# Side-chain changes in a minibinder against FlgF

The target was FlgF, a rod protein of the flagellar basal body, from Alphaproteobacteria.

Target sequence: MESALYVALSAQVALSNRLETVARNVANMNTAGYRADEVKFAELVSKAAQDKVSFSTGGEKYISRQYGSLNKTDNPLDLAVEGEAWFAIRDVNGNLSYTRDGRLQIGNDGTLRTLTGQQILGAGGQPIALDPDAGTPLITQSGEISQGDVGIVGQVGLFLIPDDAQLTRAENSAVIPDKPVIPVQTYDTNGVRQGYVEGSNINPVREMTKMIMISRAFESATKMIDTSNESQEKAIRELGATS

Starting binder: NLREALRELREAHEEFRRALEDVNRRMEGVEEEDIREAILDNTRRMMRLFNERYDILKEYVAAQ

Folding the sequences together gives this model.
């Protein structure tokens, strides 16, 4: 009796933790540059899911690097990355993080910033200063920034995160890798697109499927609560039933 | 297909609510207070999380 209840509780707690991961993804379906929380095991959608899915999680959570869709906005301060590189951003404390959310504004100090206030960095790791009176910046595929008569004022930096780096979440859909990033030198496979925003990489159908599977695994965990109490009641009913 | 996935999720949501009611009934006979309260607390947390996200997904599909 008691051990079956502790097993059921353990299974339900594991399911609650998985549901929280799904909940974060759903809350961010429309968040620019957001990369989904995933579990490395795809067994949640396999045949095993029908029988043992509630107990098969041993997988590590990670931040997915799959691309989101590019959405045209025609806003000249909206940038997206083509390729696998990331924008670098710096907060007020000097901390670096890397984001696919390229929605920008010009700060009071004339620097390009994210909508949440972090400075976006150039190819040399420096803030990018614009002249607020020089008109709409033109940003080329190579990240070069020009403003009318002023000419070239800088270059948007792109940075590669090693495939084996572990990622921790930061503000503005950013990540912090546990390994040094590599500046992009040649903007051919990695480049910048002005007038576009990358959406999240969240697939609502997949998230709904995860919720369905969690719901079914919860039923199975609930039946474990039943087993010791109901086995005595079933035995009494079966002995009483004379069919 | 988003609408088909939502229909299946709606069915799962109904089954989930029934399972929660079953948990409440079955816990009435459990004398171990610590484990009973832990199971009920986790069950309420899961119901809240599921309901909130089901509502978000329902609105998302309706806007498509």
């Amino acid at each position: 009796m008691e051990s079956a209840l502790y097993v059921a509780l353990s299974a339900q707690v594991a399911l609650s933790n998985r549901l929280e991961t799904v909940a974060r993804n759903v809350a961010n379906m429309n968040t620019a540059g957001y990369r989904a929380d995933e579990v490395k095991f795809a067994e949640l959608v396999s045949k095993a899911a029908q029988d043992k899915v509630s107990f098969s999680t041993g997988g590590e959570k990670y931040i997915s690097r799959q691309y989101g869709s590019l959405n045209k906005t025609d806003n000249p301060l909206d940038l997206a990355v083509e390729g696998e590189a990331w924008f670098a951003i710096r907060d007020v404390n000097g901390n670096l993080s890397y984001t696919r959310d390229g929605r920008l504004q010009i700060g009071n100090d004339g620097t390009l910033r994210t909508l949440t206030g972090q400075q976006i960095l150039g190819a040399g790791g420096q803030p990018i200063a614009l002249d607020p009176d020089a008109g709409t910046p033109l940003i080329t595929q190579s990240g070069e920034i020009s403003q009318g008569d002023v000419g070239i004022v800088g270059q948007v930096g792109l940075f590669l995160i090693p495939d084996d780096a572990q990622l921790t979440r930061a503000e503005n859909s950013a990540v912090i890798p546990d390994k040094p990033v590599i500046p992009v030198q040649t903007y051919d496979t990695n480049g910048v697109r002005q007038g576009y925003v990358e959406g999240s990489n969240i697939n609502p159908v997949r998230e709904m499927t995860k919720m369905i599977m969690i719901s079914r695994a919860f039923e199975s965990a609930t039946k474990m609560i039943d087993t010791s109490n109901e086995s005595q009641e079933k035995a009494i009913r079966e002995l009483g039933a004379t069919s | 297909n988003l609408r088909e996935a939502l229909r299946e999720l709606r069915e799962a949501h109904e089954e989930f609510r029934r399972a929660l009611e079953d948990v409440n009934r079955r816990m009435e006979g459990v004398e171990e207070e610590d484990i009973r309260e832990a199971i009920l607390d986790n069950t309420r947390r899961m119901m809240r999380l599921f309901n909130e996200r089901y509502d978000i997904l329902k609105e998302y599909v309706a806007a498509q």

The site spanned two largely helical stretches of the target, M1 to M29 and P204 to N229. The binder had 64 residues, forming two helices joined by a loop. All structures and effects on binding described here were computed, not measured in a laboratory.

## 1. M27P

Binder M27, in helix 1, had no assignable contacts because the starting design could not be placed reliably on the target. Following M27P, the complex was predicted to be less stable. Placement remained uncertain, and proline may have disturbed the helix.

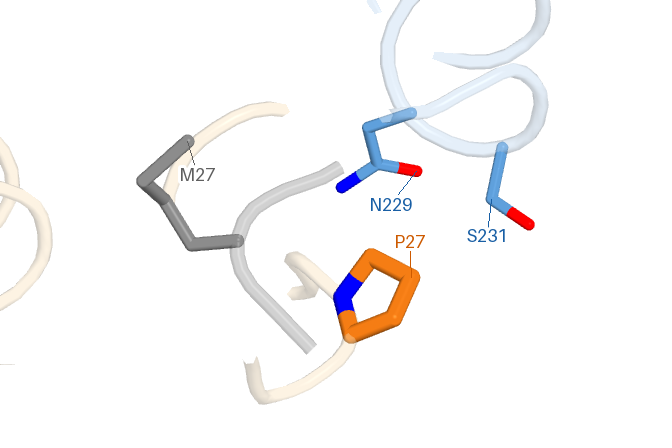
M27P with target N229 and S231, the old binder laid onto the new pose (old side chain gray, new orange, target residues blue). Each close-up shows one of several predicted models, with close polar atoms joined by dashes; the discussion ignores those that don't recur across predictions.

## 2. F50P

Binder F50, in helix 2, likewise had no defined partners. With F50P, predicted binding decreased, and the starting design was retained. No reliable pose emerged, and proline, which lacks a backbone NH, probably weakened the helix.

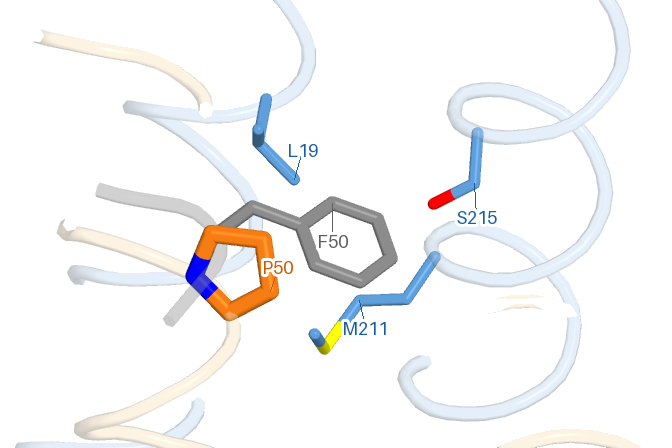
F50P with target L19, M211 and S215.

## 3. L6F

Binder L6, in helix 1, also lacked assignable contacts. L6F was expected to strengthen binding greatly and became the best design so far. The binder now had a defined pose, with F6 against target M208. The larger ring may have anchored helix 1, since aromatic rings pair well with methionine.

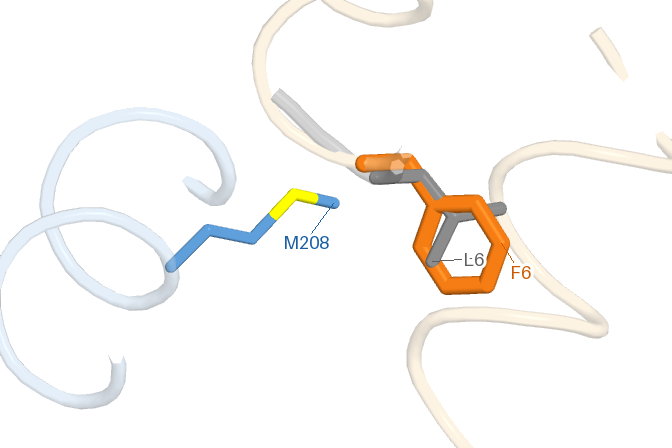
L6F with target M208.

## 4. L9M

Binder L9, in helix 1, rested against target M208, M211 and I212. L9M was a large downgrade to modelled binding and was not kept. The defined pose was lost, suggesting that flexible methionine fitted this hydrophobic patch less well than branched leucine.

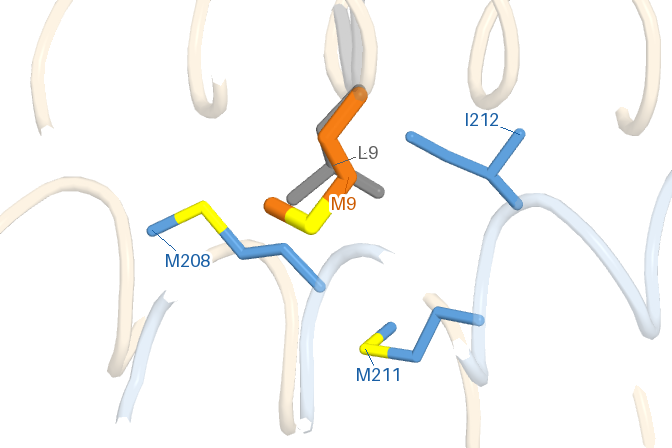
L9M with target M208, M211 and I212.

## 5. L9Y

L9Y replaced the same binder leucine, facing target M208, M211 and I212, with tyrosine. Computationally, this design bound far less favorably than the best design so far. It too could not be placed reliably, so the patch appeared to require leucine's shape as well as its hydrophobicity.

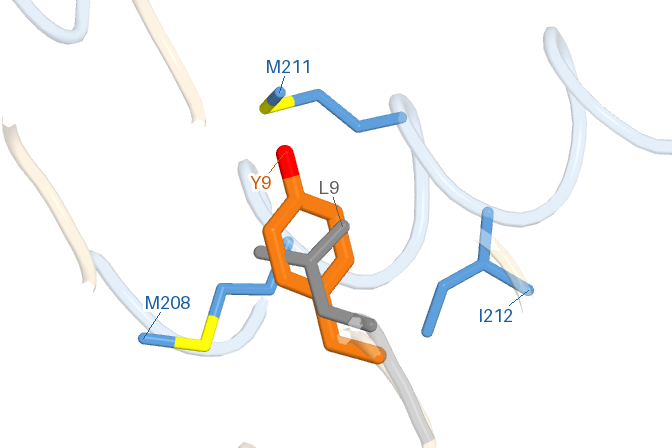
L9Y laid onto the earlier design's pose, with target M208, M211 and I212.

## 6. A5I/D22R

In binder helix 1, A5 contacted target V205 and D22 grazed target T222. Following A5I/D22R, the complex was predicted to be far more stable, and both changes were carried forward. I5 reached target M208 as well as V205, R22 lightly touched target E219, T222 and D226, and binder R26 lost contact with T222. Added hydrophobic burial and a better charge match were both plausible causes, but neither change was tested alone.

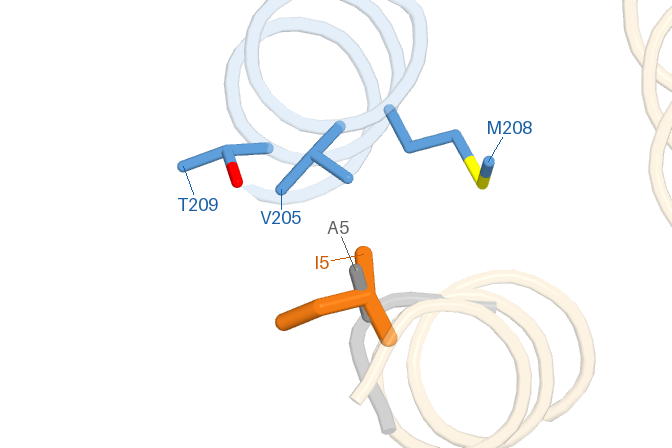
A5I with target V205, M208 and T209.

## 7. L9W/N42S

Binder L9 lay against target M208, M211 and I212, while N42 in helix 2 hydrogen-bonded to target S16 and the backbone of Q12. With L9W/N42S, predicted binding decreased sharply, and the pair was discarded. No reliable pose remained. Tryptophan may have crowded the patch, and serine may have been too short to keep both bonds.

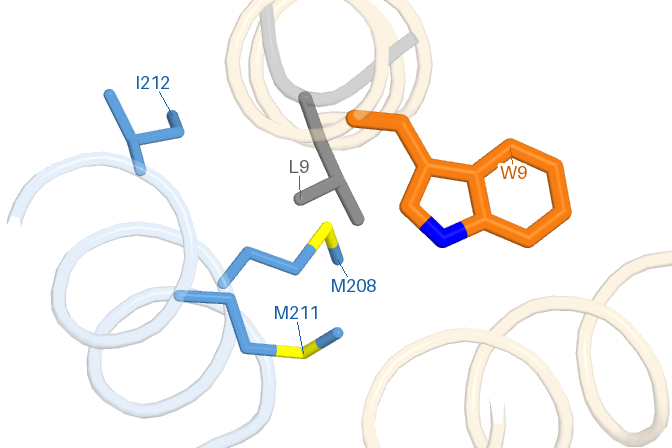
L9W laid onto the earlier design's pose, with target M208, M211 and I212.

## 8. I39L

Binder I39, in helix 2, contacted target L9. I39L was expected to weaken binding greatly and was not kept. The new leucine still met target L9, while binder E32 lost contact with target E2. These small differences did not explain so large an effect.

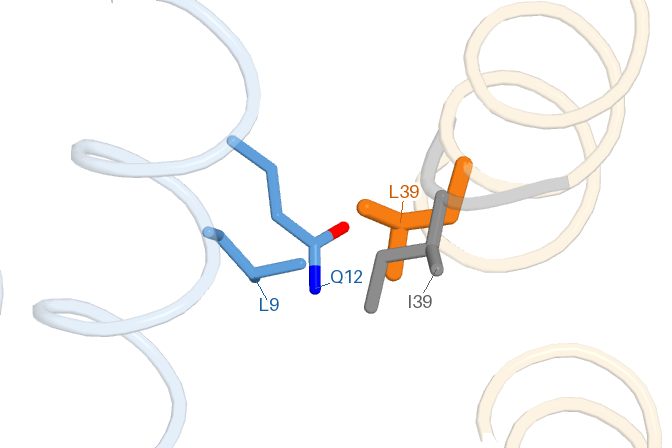
I39L with target L9 and Q12.

## 9. E8R

Binder E8, in helix 1, only brushed target I212. E8R was a large downgrade to predicted binding and was discarded. R8 found no steady partner, the pose shifted, and binder V23 and E32 lost contact with target T222 and E2, respectively. The charge reversal may have altered how the whole binder was seated.

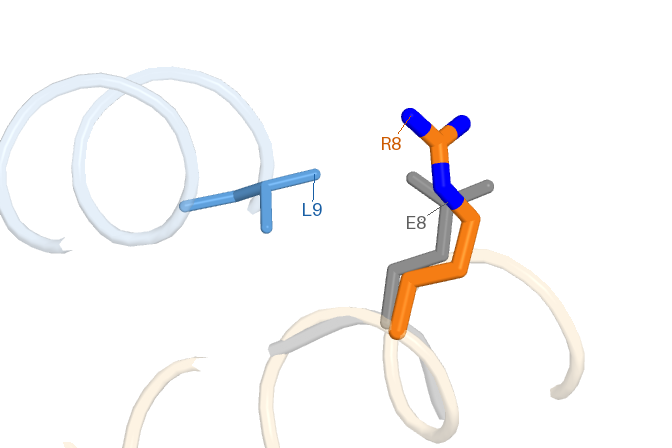
E8R with target L9, the old binder laid onto the new pose.

## 10. L20W/I39Q

Binder L20 in helix 1 touched target F218, and I39 in helix 2 touched target L9. Computationally, L20W/I39Q bound far less favorably than the best design so far. Placement became uncertain, possibly through excess bulk at position 20, a polar amide at hydrophobic position 39, or both.

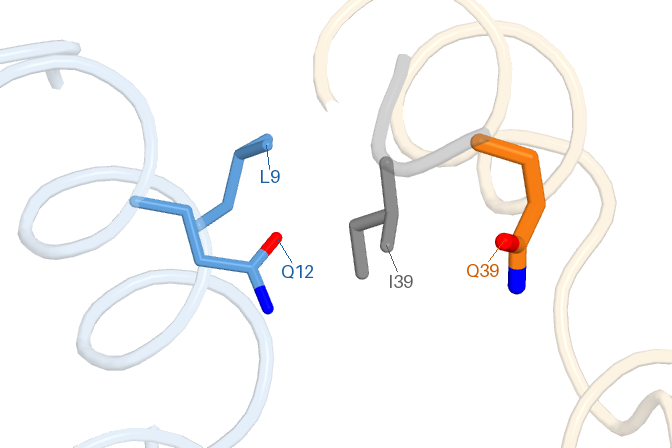
I39Q laid onto the earlier design's pose, with target L9 and Q12.

## 11. R53A

Binder R53, in helix 2, lay against target A23, V26 and M211 and hydrogen-bonded to the A23 backbone. Following R53A, the modelled complex was more stable, and the change was carried forward. Alanine lost the hydrogen bond but kept those neighbors, while binder I56 gained contact with target A27, and binder L57 with target P204. The smaller side chain probably let the helix settle closer.

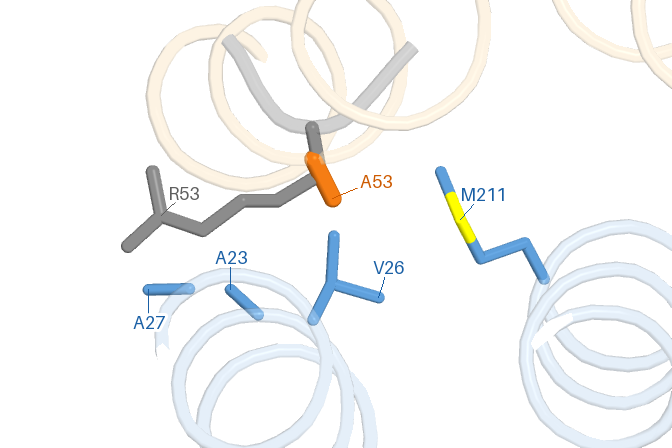
R53A with target A23, V26, A27 and M211.

## 12. Y54F/L57D

In binder helix 2, Y54 grazed target M211, and L57 sat among target V26, M29, P204 and M208. With Y54F/L57D, predicted binding decreased, and neither change was kept. F54 still grazed M211, but D57 retained only M208. Binder R26 gained target N229, and binder V23 lost target T222. A charge in a hydrophobic cluster was the likelier cause, although it was not isolated.

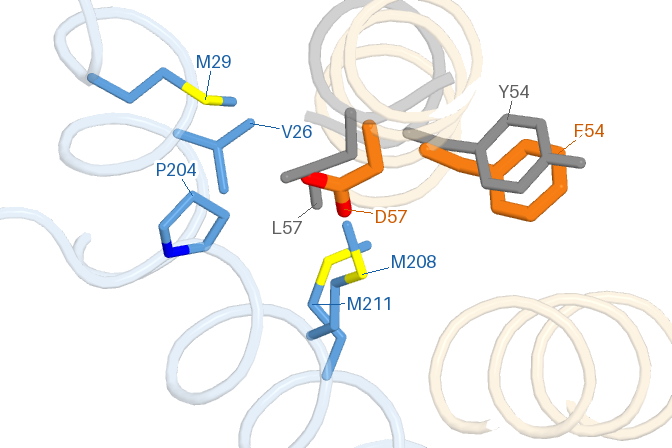
Y54F/L57D with target V26, M29, P204, M208 and M211.

## 13. L2F

Binder L2, at the start of helix 1, lightly touched target V205 and M208. L2F was expected to leave binding about the same and was not kept. F2 rested on V205 and binder V61 gained contact with M208, but these contacts may have been too peripheral to matter.

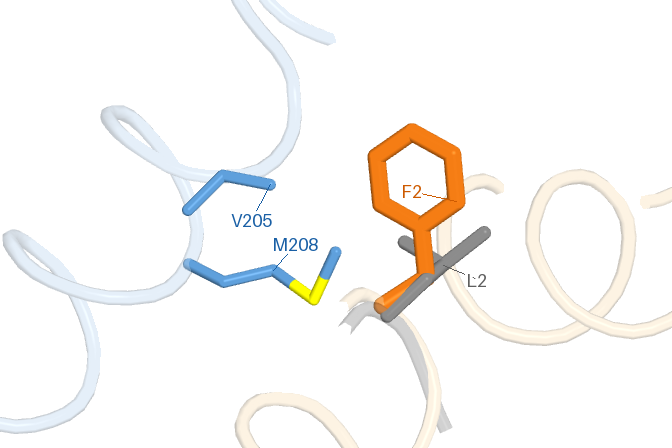
L2F with target V205 and M208.

## 14. E15H/V30Y

Binder E15 in helix 1 lay near the like-charged target E219, and V30 in the loop contacted target L5. E15H/V30Y was roughly neutral for predicted binding and was not retained. H15 hydrogen-bonded to E219, and Y30 stayed on L5. Binder F16 gained target L19, and binder A19 gained target E219 and T222. However, binder V23 lost target F218, and binder I35 lost target L5 and Y6, so gains and losses may have cancelled.

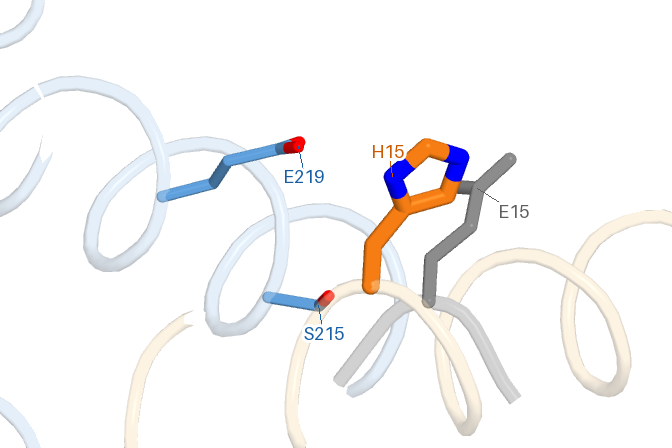
E15H with target S215 and E219.

## 15. L2M

L2M replaced the binder leucine that skimmed target V205 and M208. Computationally, this design bound comparably to the best design so far, which was retained. Like phenylalanine, methionine settled on V205, again suggesting a tolerant edge position.

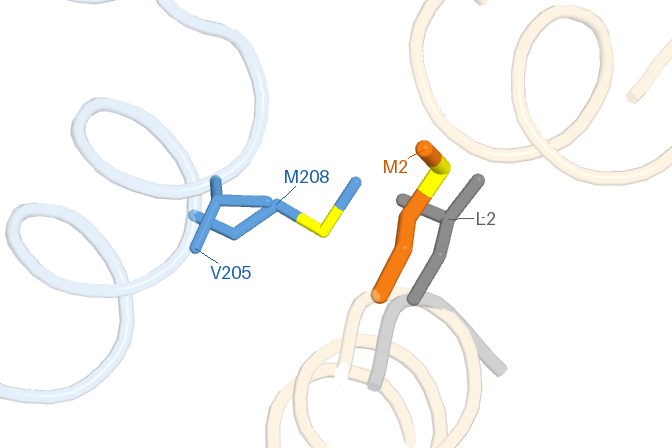
L2M with target V205 and M208.

## 16. A12Q/N42Y

Binder A12, in helix 1, touched target I212 and hydrogen-bonded through its backbone to target S215, while binder N42 bonded to target Q12 and S16. Following A12Q/N42Y, the complex was predicted to be far less stable, and the pair was discarded. No dependable pose remained. Either larger side chain could have forced closely apposed helices apart.

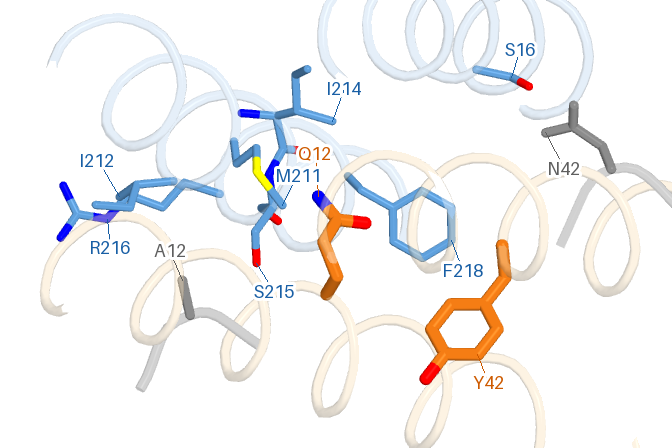
A12Q/N42Y laid onto the earlier design's pose, with target residues including S16, I212 and S215.

## 17. R45Y

Binder R45, in helix 2, formed a hydrogen bond with target S16 and a salt bridge with target E20. With R45Y, predicted binding was essentially unchanged, and arginine stayed. Y45 lay against E20 and hydrogen-bonded to it, while binder T43 gained contact with target F218. These interactions may have offset those lost.

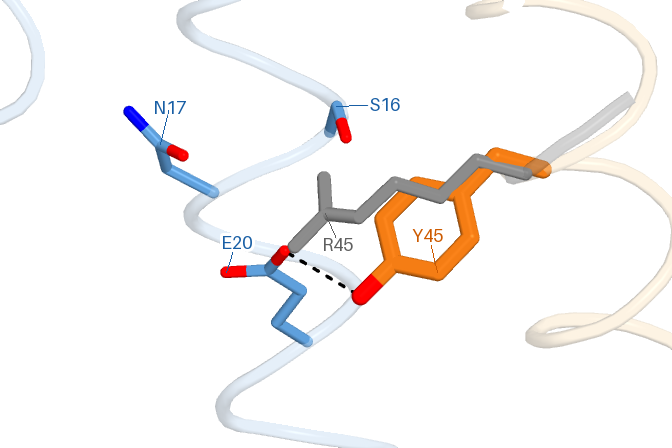
R45Y with target S16, N17 and E20.

## 18. R22K

Binder R22, in helix 1, made glancing contact with target T222 and D226. R22K was expected to leave binding much the same and was not kept. K22 brushed only D226, and the conserved positive charge may have been sufficient there.

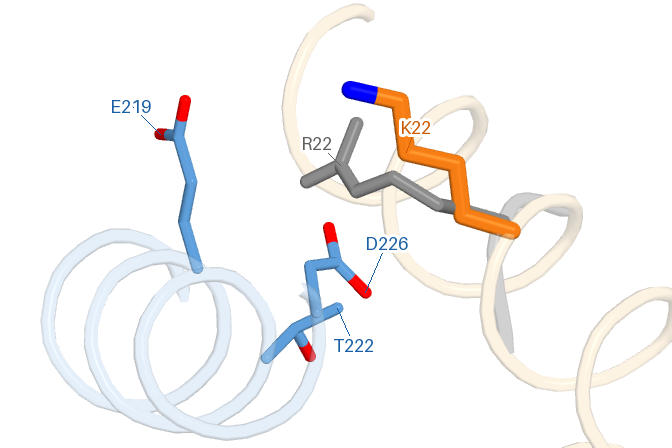
R22K with target E219, T222 and D226.

## The best design and the target's preferences

The best design overall carried A5I/L6F/D22R/R53A. It had a well-defined modelled interface and was predicted to bind far better than the starting design.

Final binder: NLREIFRELREAHEEFRRALERVNRRMEGVEEEDIREAILDNTRRMMRLFNEAYDILKEYVAAQ

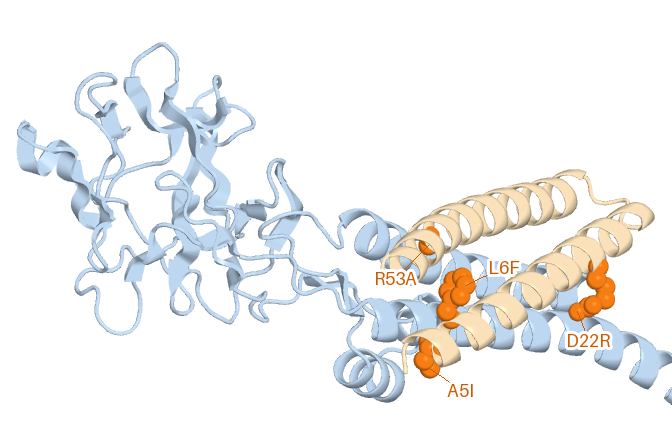
The final complex, with the target pale blue, the binder pale orange and the side chains that differ from the start as orange spheres.

The predictions favored a largely hydrophobic face across both binder helices. On helix 1, this meant I5, an aromatic F6 and specifically leucine at position 9 against the patch formed by target V205, M208, M211 and I212. A small A12 lay beside target S215, and binder F16, A19, L20 and V23 covered target F218.

On helix 2, the favored design placed isoleucine at position 39 against target L9 and a hydrogen-bonding N42 beside target Q12 and S16. Hydrophobic M46, L49 and F50 continued the binder's face, followed by a small residue at position 53 and a nonpolar L57 near target V26 and P204. Binder positions 2 and 45 tolerated the substitutions tried, and position 22 accepted arginine or lysine.

The predictions disfavored proline in the binder's helices, replacement of its L9, arginine at position 8 and even the conservative I39L. Bulk at positions 12 and 20, replacement of N42 and a negative charge at position 57 also appeared unfavorable, although that evidence came only from paired changes.